# Editing a nanobody against LolB

The target was the bacterial outer-membrane lipoprotein LolB: MSVRVESDRAETPPQAFAAGFELTGNAQTGELTLYTPLGTTAAALSWSAQTALMRTNGDVRSFASLDALIEQAVGTEIPVAALFAWLAGDDMRAAGWSADLSQRADGRLTARRTEPPPITELRLVLEK

The starting binder was a nanobody: QVQLVESGGGLVQAGGSLKVSCAASGRIFSFYAMAWFRQAPGKEREFVSGINYFGETHYADSVKGRFTISRDNTKNTVSLQMDSLKPEDTAVYYCAAGKGLFLLGGGPEDYDYWGQGTQVTVSS

Predicted structure:
């Protein structure tokens, strides 16, 4: 998984990160594990109808929603319901976002937010 | 609610050293990237150094090799050791916290919480 946020200021460099991940479940119940560059668990995220939790280094924090949980981990708002639909091959609309589903069969998903600025790109590469 | 409180600023002669610290309230430290910014009179707030949740660090070119950022998750503090200080380092130093486990660097808009600042003055 990688996220890139472009700067709307000429003098400010873009922000970007990449992380290994494991994702299971769906928008209603699931788990997301993020890995450090060394391959250790960075964060373990879990959600259900009633909970959204982040576990890091023995600390646990509850969040009001899956969207809030993902924003905390990634640093920007992600349309999580749309993301799961896109992974399933559904070109669900999310305001300001467009998804490239053309390489989904090869395990690749790219989505971009052009409105509001700054431009944000989310890229997932799934392994078989 | 998150509160950040800086301390340790003061007056120091050029070539000297100073350590500034930032204490975080609540559990902010466990889930946020931390950074130091500074603002000199008549200038915009600029990035100095950052440390993310995983302990990865980043430094502005102007302070590389002279400043060292560290974090202590047991005490919920982040510190900036400033060595070989120059008059150009004179500024108010701000502690900041931002979402994103991998956040390093960036501009002020990437950080959600800010302290009140501590003055560092480097005399000739």

The site spanned LolB strands bearing Gln15, Phe17, Ala42 and Thr56, nearby loops, and a helical stretch from Glu71 to Val74. Numbering is sequential along each chain, not by an antibody scheme. All structures and binding outcomes here were computed, not measured.

Each candidate was compared with the template, the best design so far. Edited residues belong to the binder, and their contact partners to LolB.

## 1. Y32L/K99R

Tyr32 in CDR1 rested against target Gln72, while Lys99 in CDR3 touched Gln72 and formed a salt bridge with Glu71. The candidate was predicted to bind far worse and had no reliable pose. Changing two neighbors of Gln72 at once may have unsettled the contact with the helix.

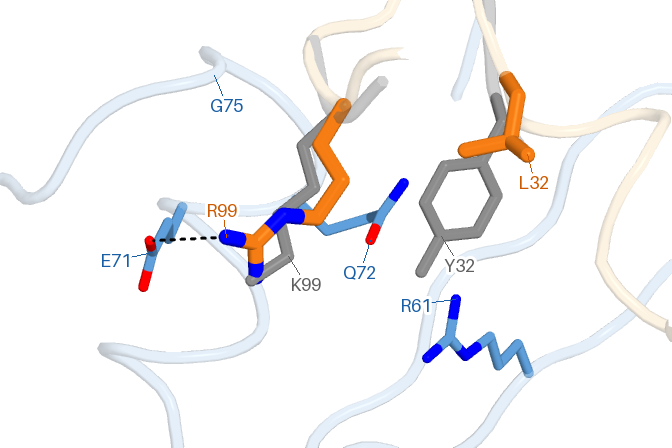
K99R and Y32L near Glu71 and Gln72, with old side chains gray, new ones orange and target residues blue. The close-ups each come from a single predicted structure, whose polar contacts are dashed; the discussion ignores those that don't recur across predictions.

## 2. L101W/F102L/G106T

In CDR3, Leu101 lay against target Ala73 and shared a backbone hydrogen bond with it. Phe102 covered Phe17 and Ala19, and Gly106 grazed Gln15. Predicted binding was worse, and the placement became uncertain. Tryptophan may have crowded the helix, or leucine underfilled the hydrophobic patch.

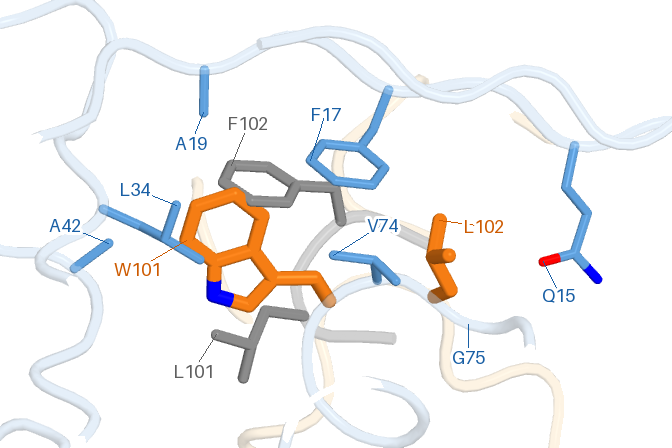
L101W and F102L near target Phe17, Ala19 and Val74.

## 3. F54L/D110S

Phe54 in CDR2 contacted target Thr36 and Ala42, and Asp110 in CDR3 leaned on Gln15. This pair was computed to be favorable and became the template. Leu54 kept the Thr36 contact, while Ser110 hydrogen-bonded to Gln15. That bond, or shedding a negative charge, may have helped.

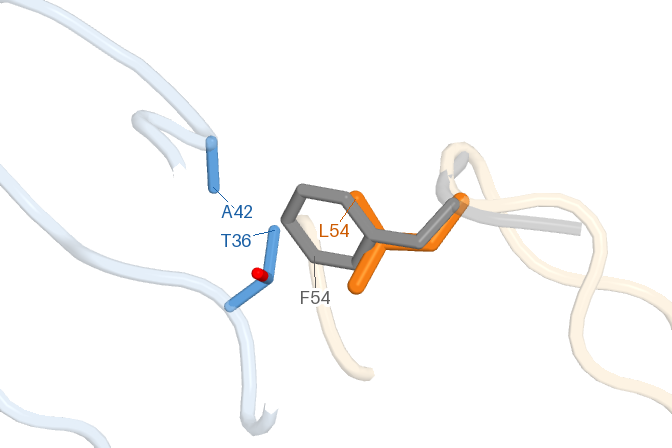
F54L beside target Thr36 and Ala42.

## 4. A33G/F102G

Ala33 in CDR1 had no lasting target contact, whereas Phe102 now sat among Phe17, Ala19, Leu34 and Ala42. The edits were computed to be unfavorable. Gly102 only brushed Ala16 and Phe17, and Gly33 stayed out of contact. Binder Phe47 and Gly106 reached target Pro13, but apparently could not make up for the lost ring.

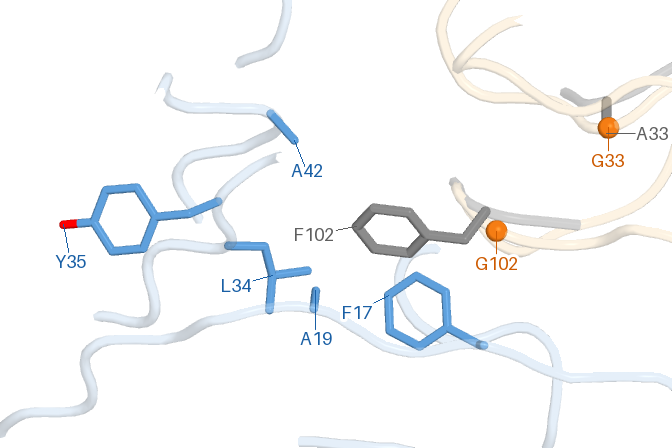
F102G and A33G, with target Phe17, Ala19, Leu34 and Ala42.

## 5. G100H/P108A

Within CDR3, Gly100 made a backbone hydrogen bond to target Gln72, and Pro108 met Arg9. A much worse binder was predicted, with no dependable pose. Such a close backbone approach may leave no room for histidine, and losing proline could also have loosened the loop.

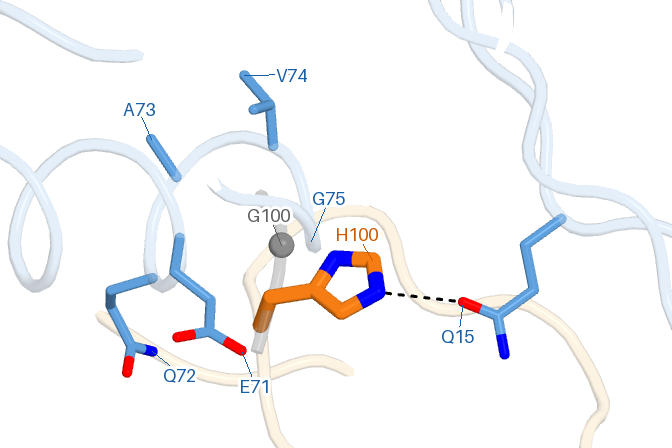
G100H beside target residues Glu71 to Gly75.

## 6. K99R/E109A

Lys99 paired with target Glu71, while Glu109 in CDR3 hydrogen-bonded to Ser7 but lay near the like-charged Asp8. The candidate was predicted to bind worse. Arg99 preserved the salt bridge and binder Tyr32 gained contact with Gln72, but Ala109 lost touch with the target. The Ser7 bond was perhaps worth more than relief from repulsion.

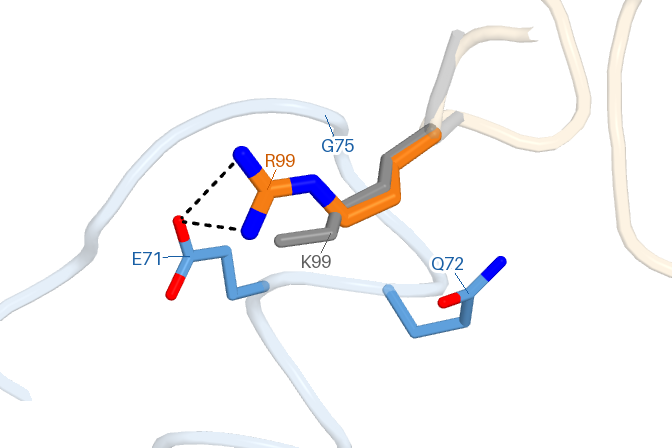
K99R near target Glu71 and Gln72.

## 7. Y32W/S110H

Tyr32 only skimmed target Arg61 and Gln72 in the template, and Ser110 hydrogen-bonded to Gln15. Predicted binding improved, and both edits were carried forward. His110 lay against Val5 as well as Gln15, whereas Trp32 just reached Gln72, so the broader histidine contact was the likelier cause. Elsewhere, binder Tyr53 gained a hydrogen bond to the Ala42 backbone, and Phe31 lost its bond to Gln72.

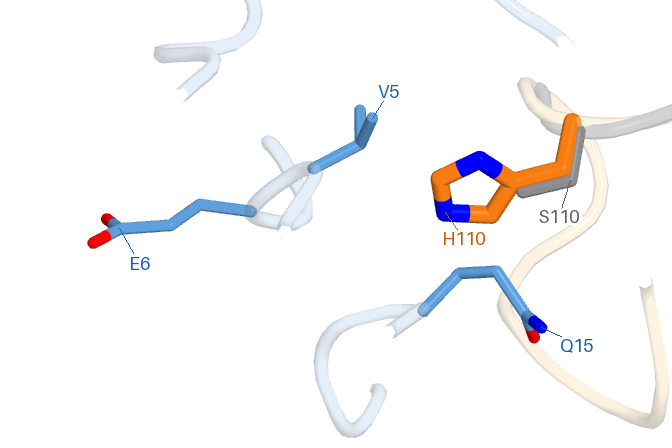
S110H beside target Val5 and Gln15.

## 8. L101V/G106P/G107S

Leu101 held target Ala73, the Gly106 backbone hydrogen-bonded to Gln15, and Gly107 grazed Thr12. Together the edits were computed to be strongly unfavorable, leaving the pose unresolved. Glycine permits backbone angles that other residues resist, so replacing two in a row may have distorted CDR3.

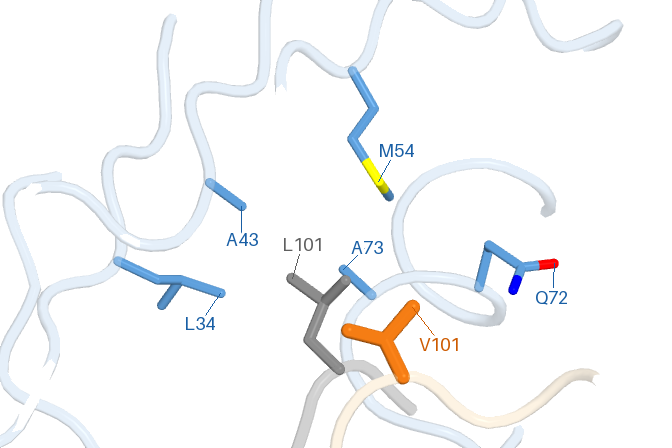
L101V near target Leu34 and Ala73.

## 9. G105S/H110S

Gly105 in CDR3 lightly touched target Gln15, and His110 spanned Val5 and Gln15. The prediction was for worse binding. Ser105 added no real contact, and Ser110 hydrogen-bonded to Gln15 but gave up Val5. That loss again suggested a benefit from the histidine ring.

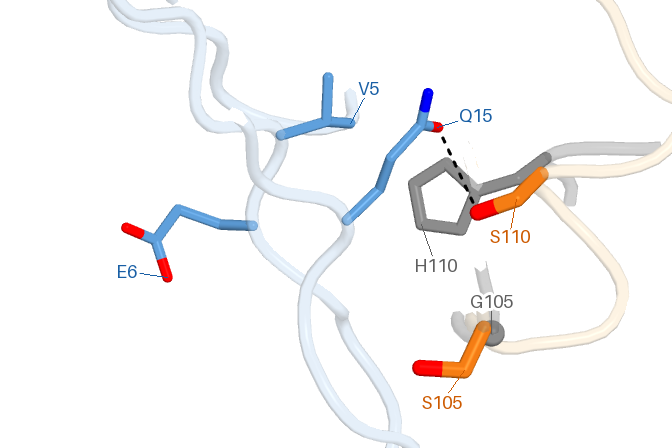
H110S and G105S around target Val5 and Gln15.

## 10. I28L/L54V

Ile28 in CDR1 rested on target Arg61, and Leu54 on Thr36. These conservative edits were computed to be unfavorable. Leu28 retained Arg61, but Val54 made only faint contact with Thr36 and Ala42, probably because valine was too short.

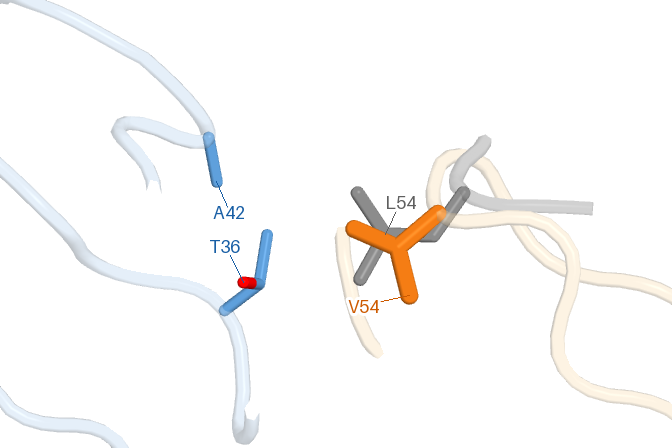
L54V near target Thr36 and Ala42.

## 11. L54V/G100N

Leu54 touched target Thr36, and Gly100 was joined backbone to backbone with Gln72. The candidate was predicted to bind far worse and could not be placed with confidence. Val54 had still allowed a pose in candidate 10, so suspicion fell on adding a side chain at position 100.

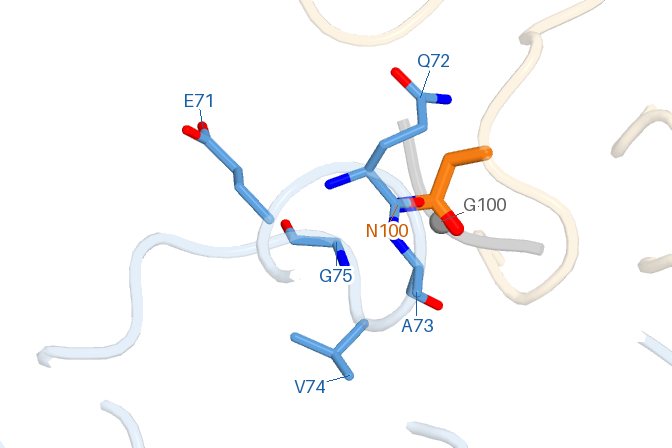
G100N beside target Gln72 and Ala73.

## 12. Y53F/L101R

Tyr53 in CDR2 contacted target Thr56 and hydrogen-bonded to the Ala42 backbone, while Leu101 lay against Ala73. Computed binding became much worse, with no trustworthy pose. Phenylalanine lacks the hydroxyl, but placing a long, charged arginine against nonpolar Ala73 was plausibly the greater cost.

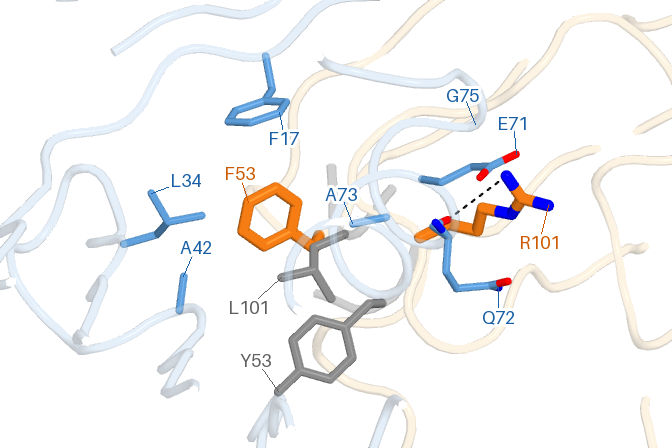
L101R and Y53F, with target Leu34, Ala42 and Ala73.

## 13. F102N/G105W

Phe102 filled the target's hydrophobic patch around Phe17, and Gly105 brushed Gln15. The pair was computed to be highly unfavorable, and no settled pose emerged. Polar asparagine would suit that patch poorly, and tryptophan may have been too large for its place in the loop.

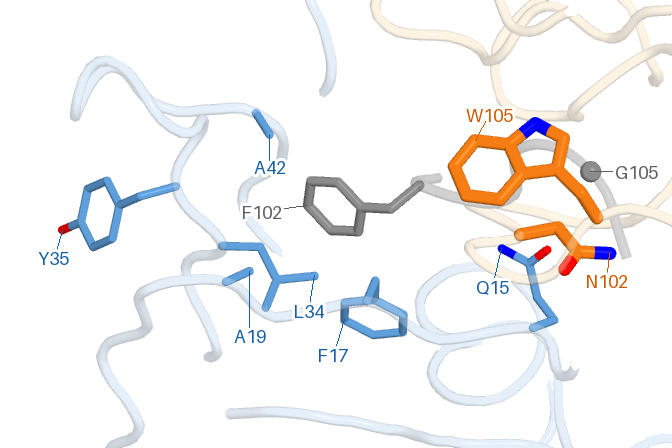
F102N and G105W laid onto the template's pose, near target Gln15 and Phe17.

## 14. E109L/H110K

Glu109 hydrogen-bonded to target Ser7, and His110 covered Val5 and Gln15. Far worse binding was predicted. Leu109 merely grazed Asp8, and Lys110 kept Gln15 and bonded to the Gly75 backbone but lost Val5. Binder Phe31 regained its Gln72 bond as Tyr53 lost its bond to Ala42. Releasing both Ser7 and Val5 probably weakened the hold on LolB's N-terminal segment.

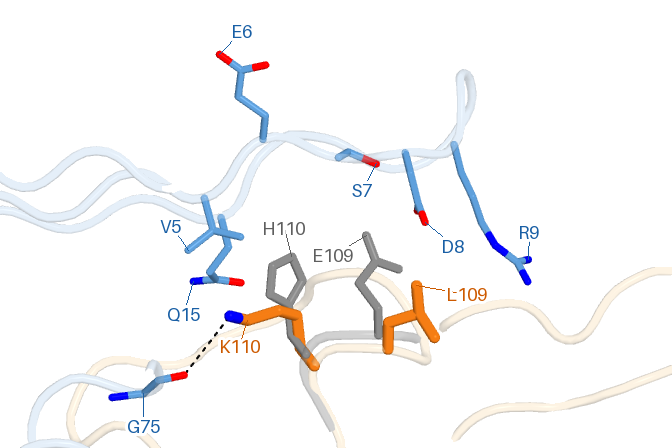
H110K and E109L near target Val5, Ser7, Asp8 and Gln15.

## 15. Y53T/L101V/G105S

Tyr53 engaged target Ala42 and Thr56, Leu101 held Ala73, and Gly105 skimmed Gln15. This candidate was predicted to bind better and replaced the template. Val101 kept the backbone bond to Ala73, while Thr53 and Ser105 made backbone hydrogen bonds with Asn57 and Gln15, respectively. Binder Ser30 also gained Asn57, and Phe31 gained Val60, so the smaller residue at 53 may have let CDR1 settle closer. L101V and G105S had each appeared in a losing candidate, a reminder that a group's outcome need not apply to every member.

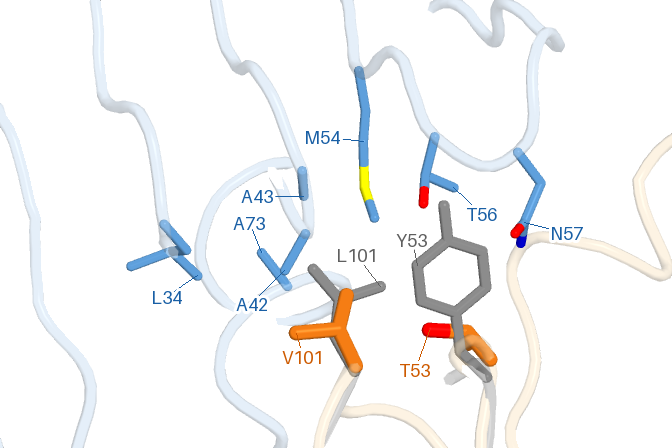
L101V and Y53T, with target Ala42, Thr56, Asn57 and Ala73.

## 16. I28T/L103N

Ile28 lay against target Arg61, and Leu103 in CDR3 scarcely reached Gln15. The edits were computed to be favorable and were carried forward. Both new residues kept the old contacts, and binder Ser105 settled against Gln15. The contacts explained little, though polar side chains may suit these polar neighbors.

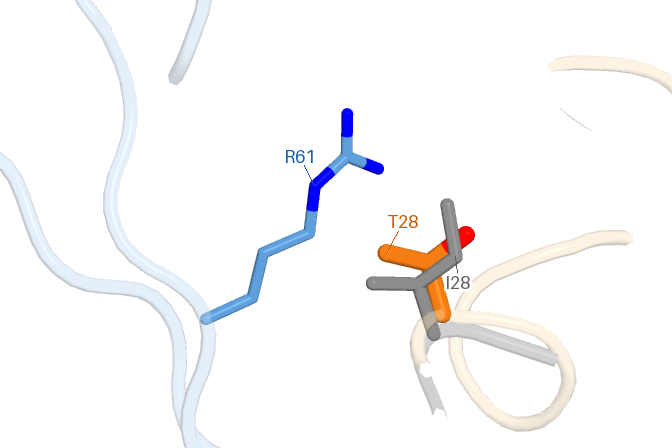
I28T beside target Arg61.

## 17. V101Q/F102Y/G107L

Val101 held target Ala73, Phe102 occupied the Phe17 patch, and Gly107 grazed Thr12. The candidate was predicted to bind far worse, and its pose was uncertain. Two edits brought polar groups to nonpolar surfaces and the third removed a flexible glycine, so any could have contributed.

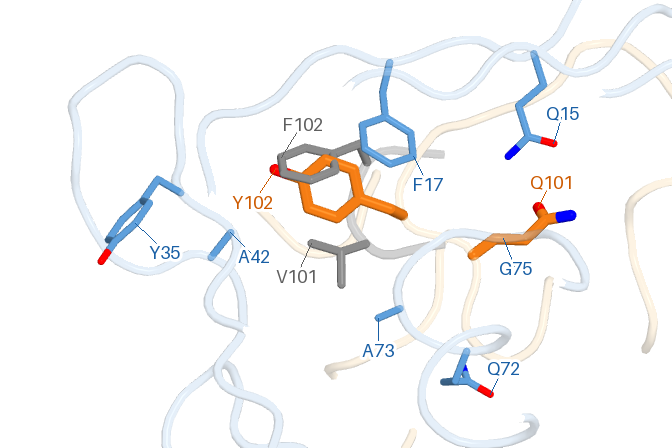
F102Y and V101Q laid onto the template's pose, near target Phe17, Ala42 and Ala73.

## The final design

Candidate 16 was the best overall, with a confidently modelled interface and far better predicted binding than the start. It carried I28T/Y32W/Y53T/F54L/L101V/L103N/G105S/D110H.

Its sequence was: QVQLVESGGGLVQAGGSLKVSCAASGRTFSFWAMAWFRQAPGKEREFVSGINTLGETHYADSVKGRFTISRDNTKNTVSLQMDSLKPEDTAVYYCAAGKGVFNLSGGPEHYDYWGQGTQVTVSS

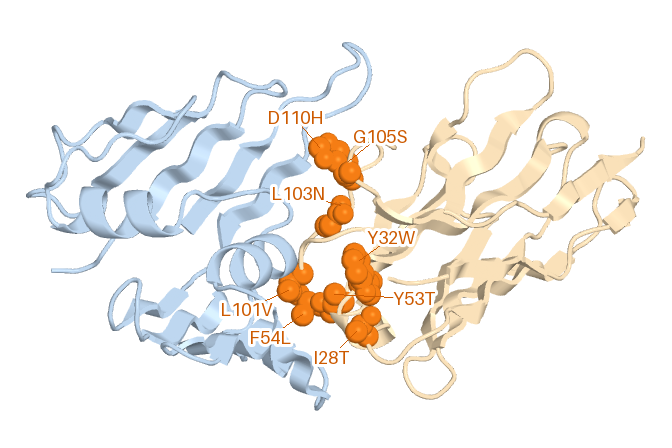
The final complex, with LolB pale blue, the binder pale orange and side chains changed from the start as orange spheres.

## What LolB wants from a binder

The predictions favored a CDR3 that hugged the target helix: a positive charge at 99 for Glu71, glycine at 100 against Gln72, and leucine or valine at 101 against Ala73. Next came Phe102, covering target Phe17, Ala19, Leu34 and Ala42. Every candidate that replaced it fared worse, though no edit in this series was tested alone.

Farther along CDR3, the models favored Glu109 for target Ser7 and His110 for Val5 and Gln15. In CDR1, the never-edited Phe31 lay across target Met54, Thr56 and Asp59 to Arg61, while Ser30 bonded to Asn57 and Asp59. In CDR2, the preferred design had a small, polar Thr53 by Asn57, and Leu54 reaching Thr36.

The predictions argued against side chains at 100, bulky or polar residues at 101, valine at 54, nonpolar residues at 109, and replacing the glycines at 106 and 107.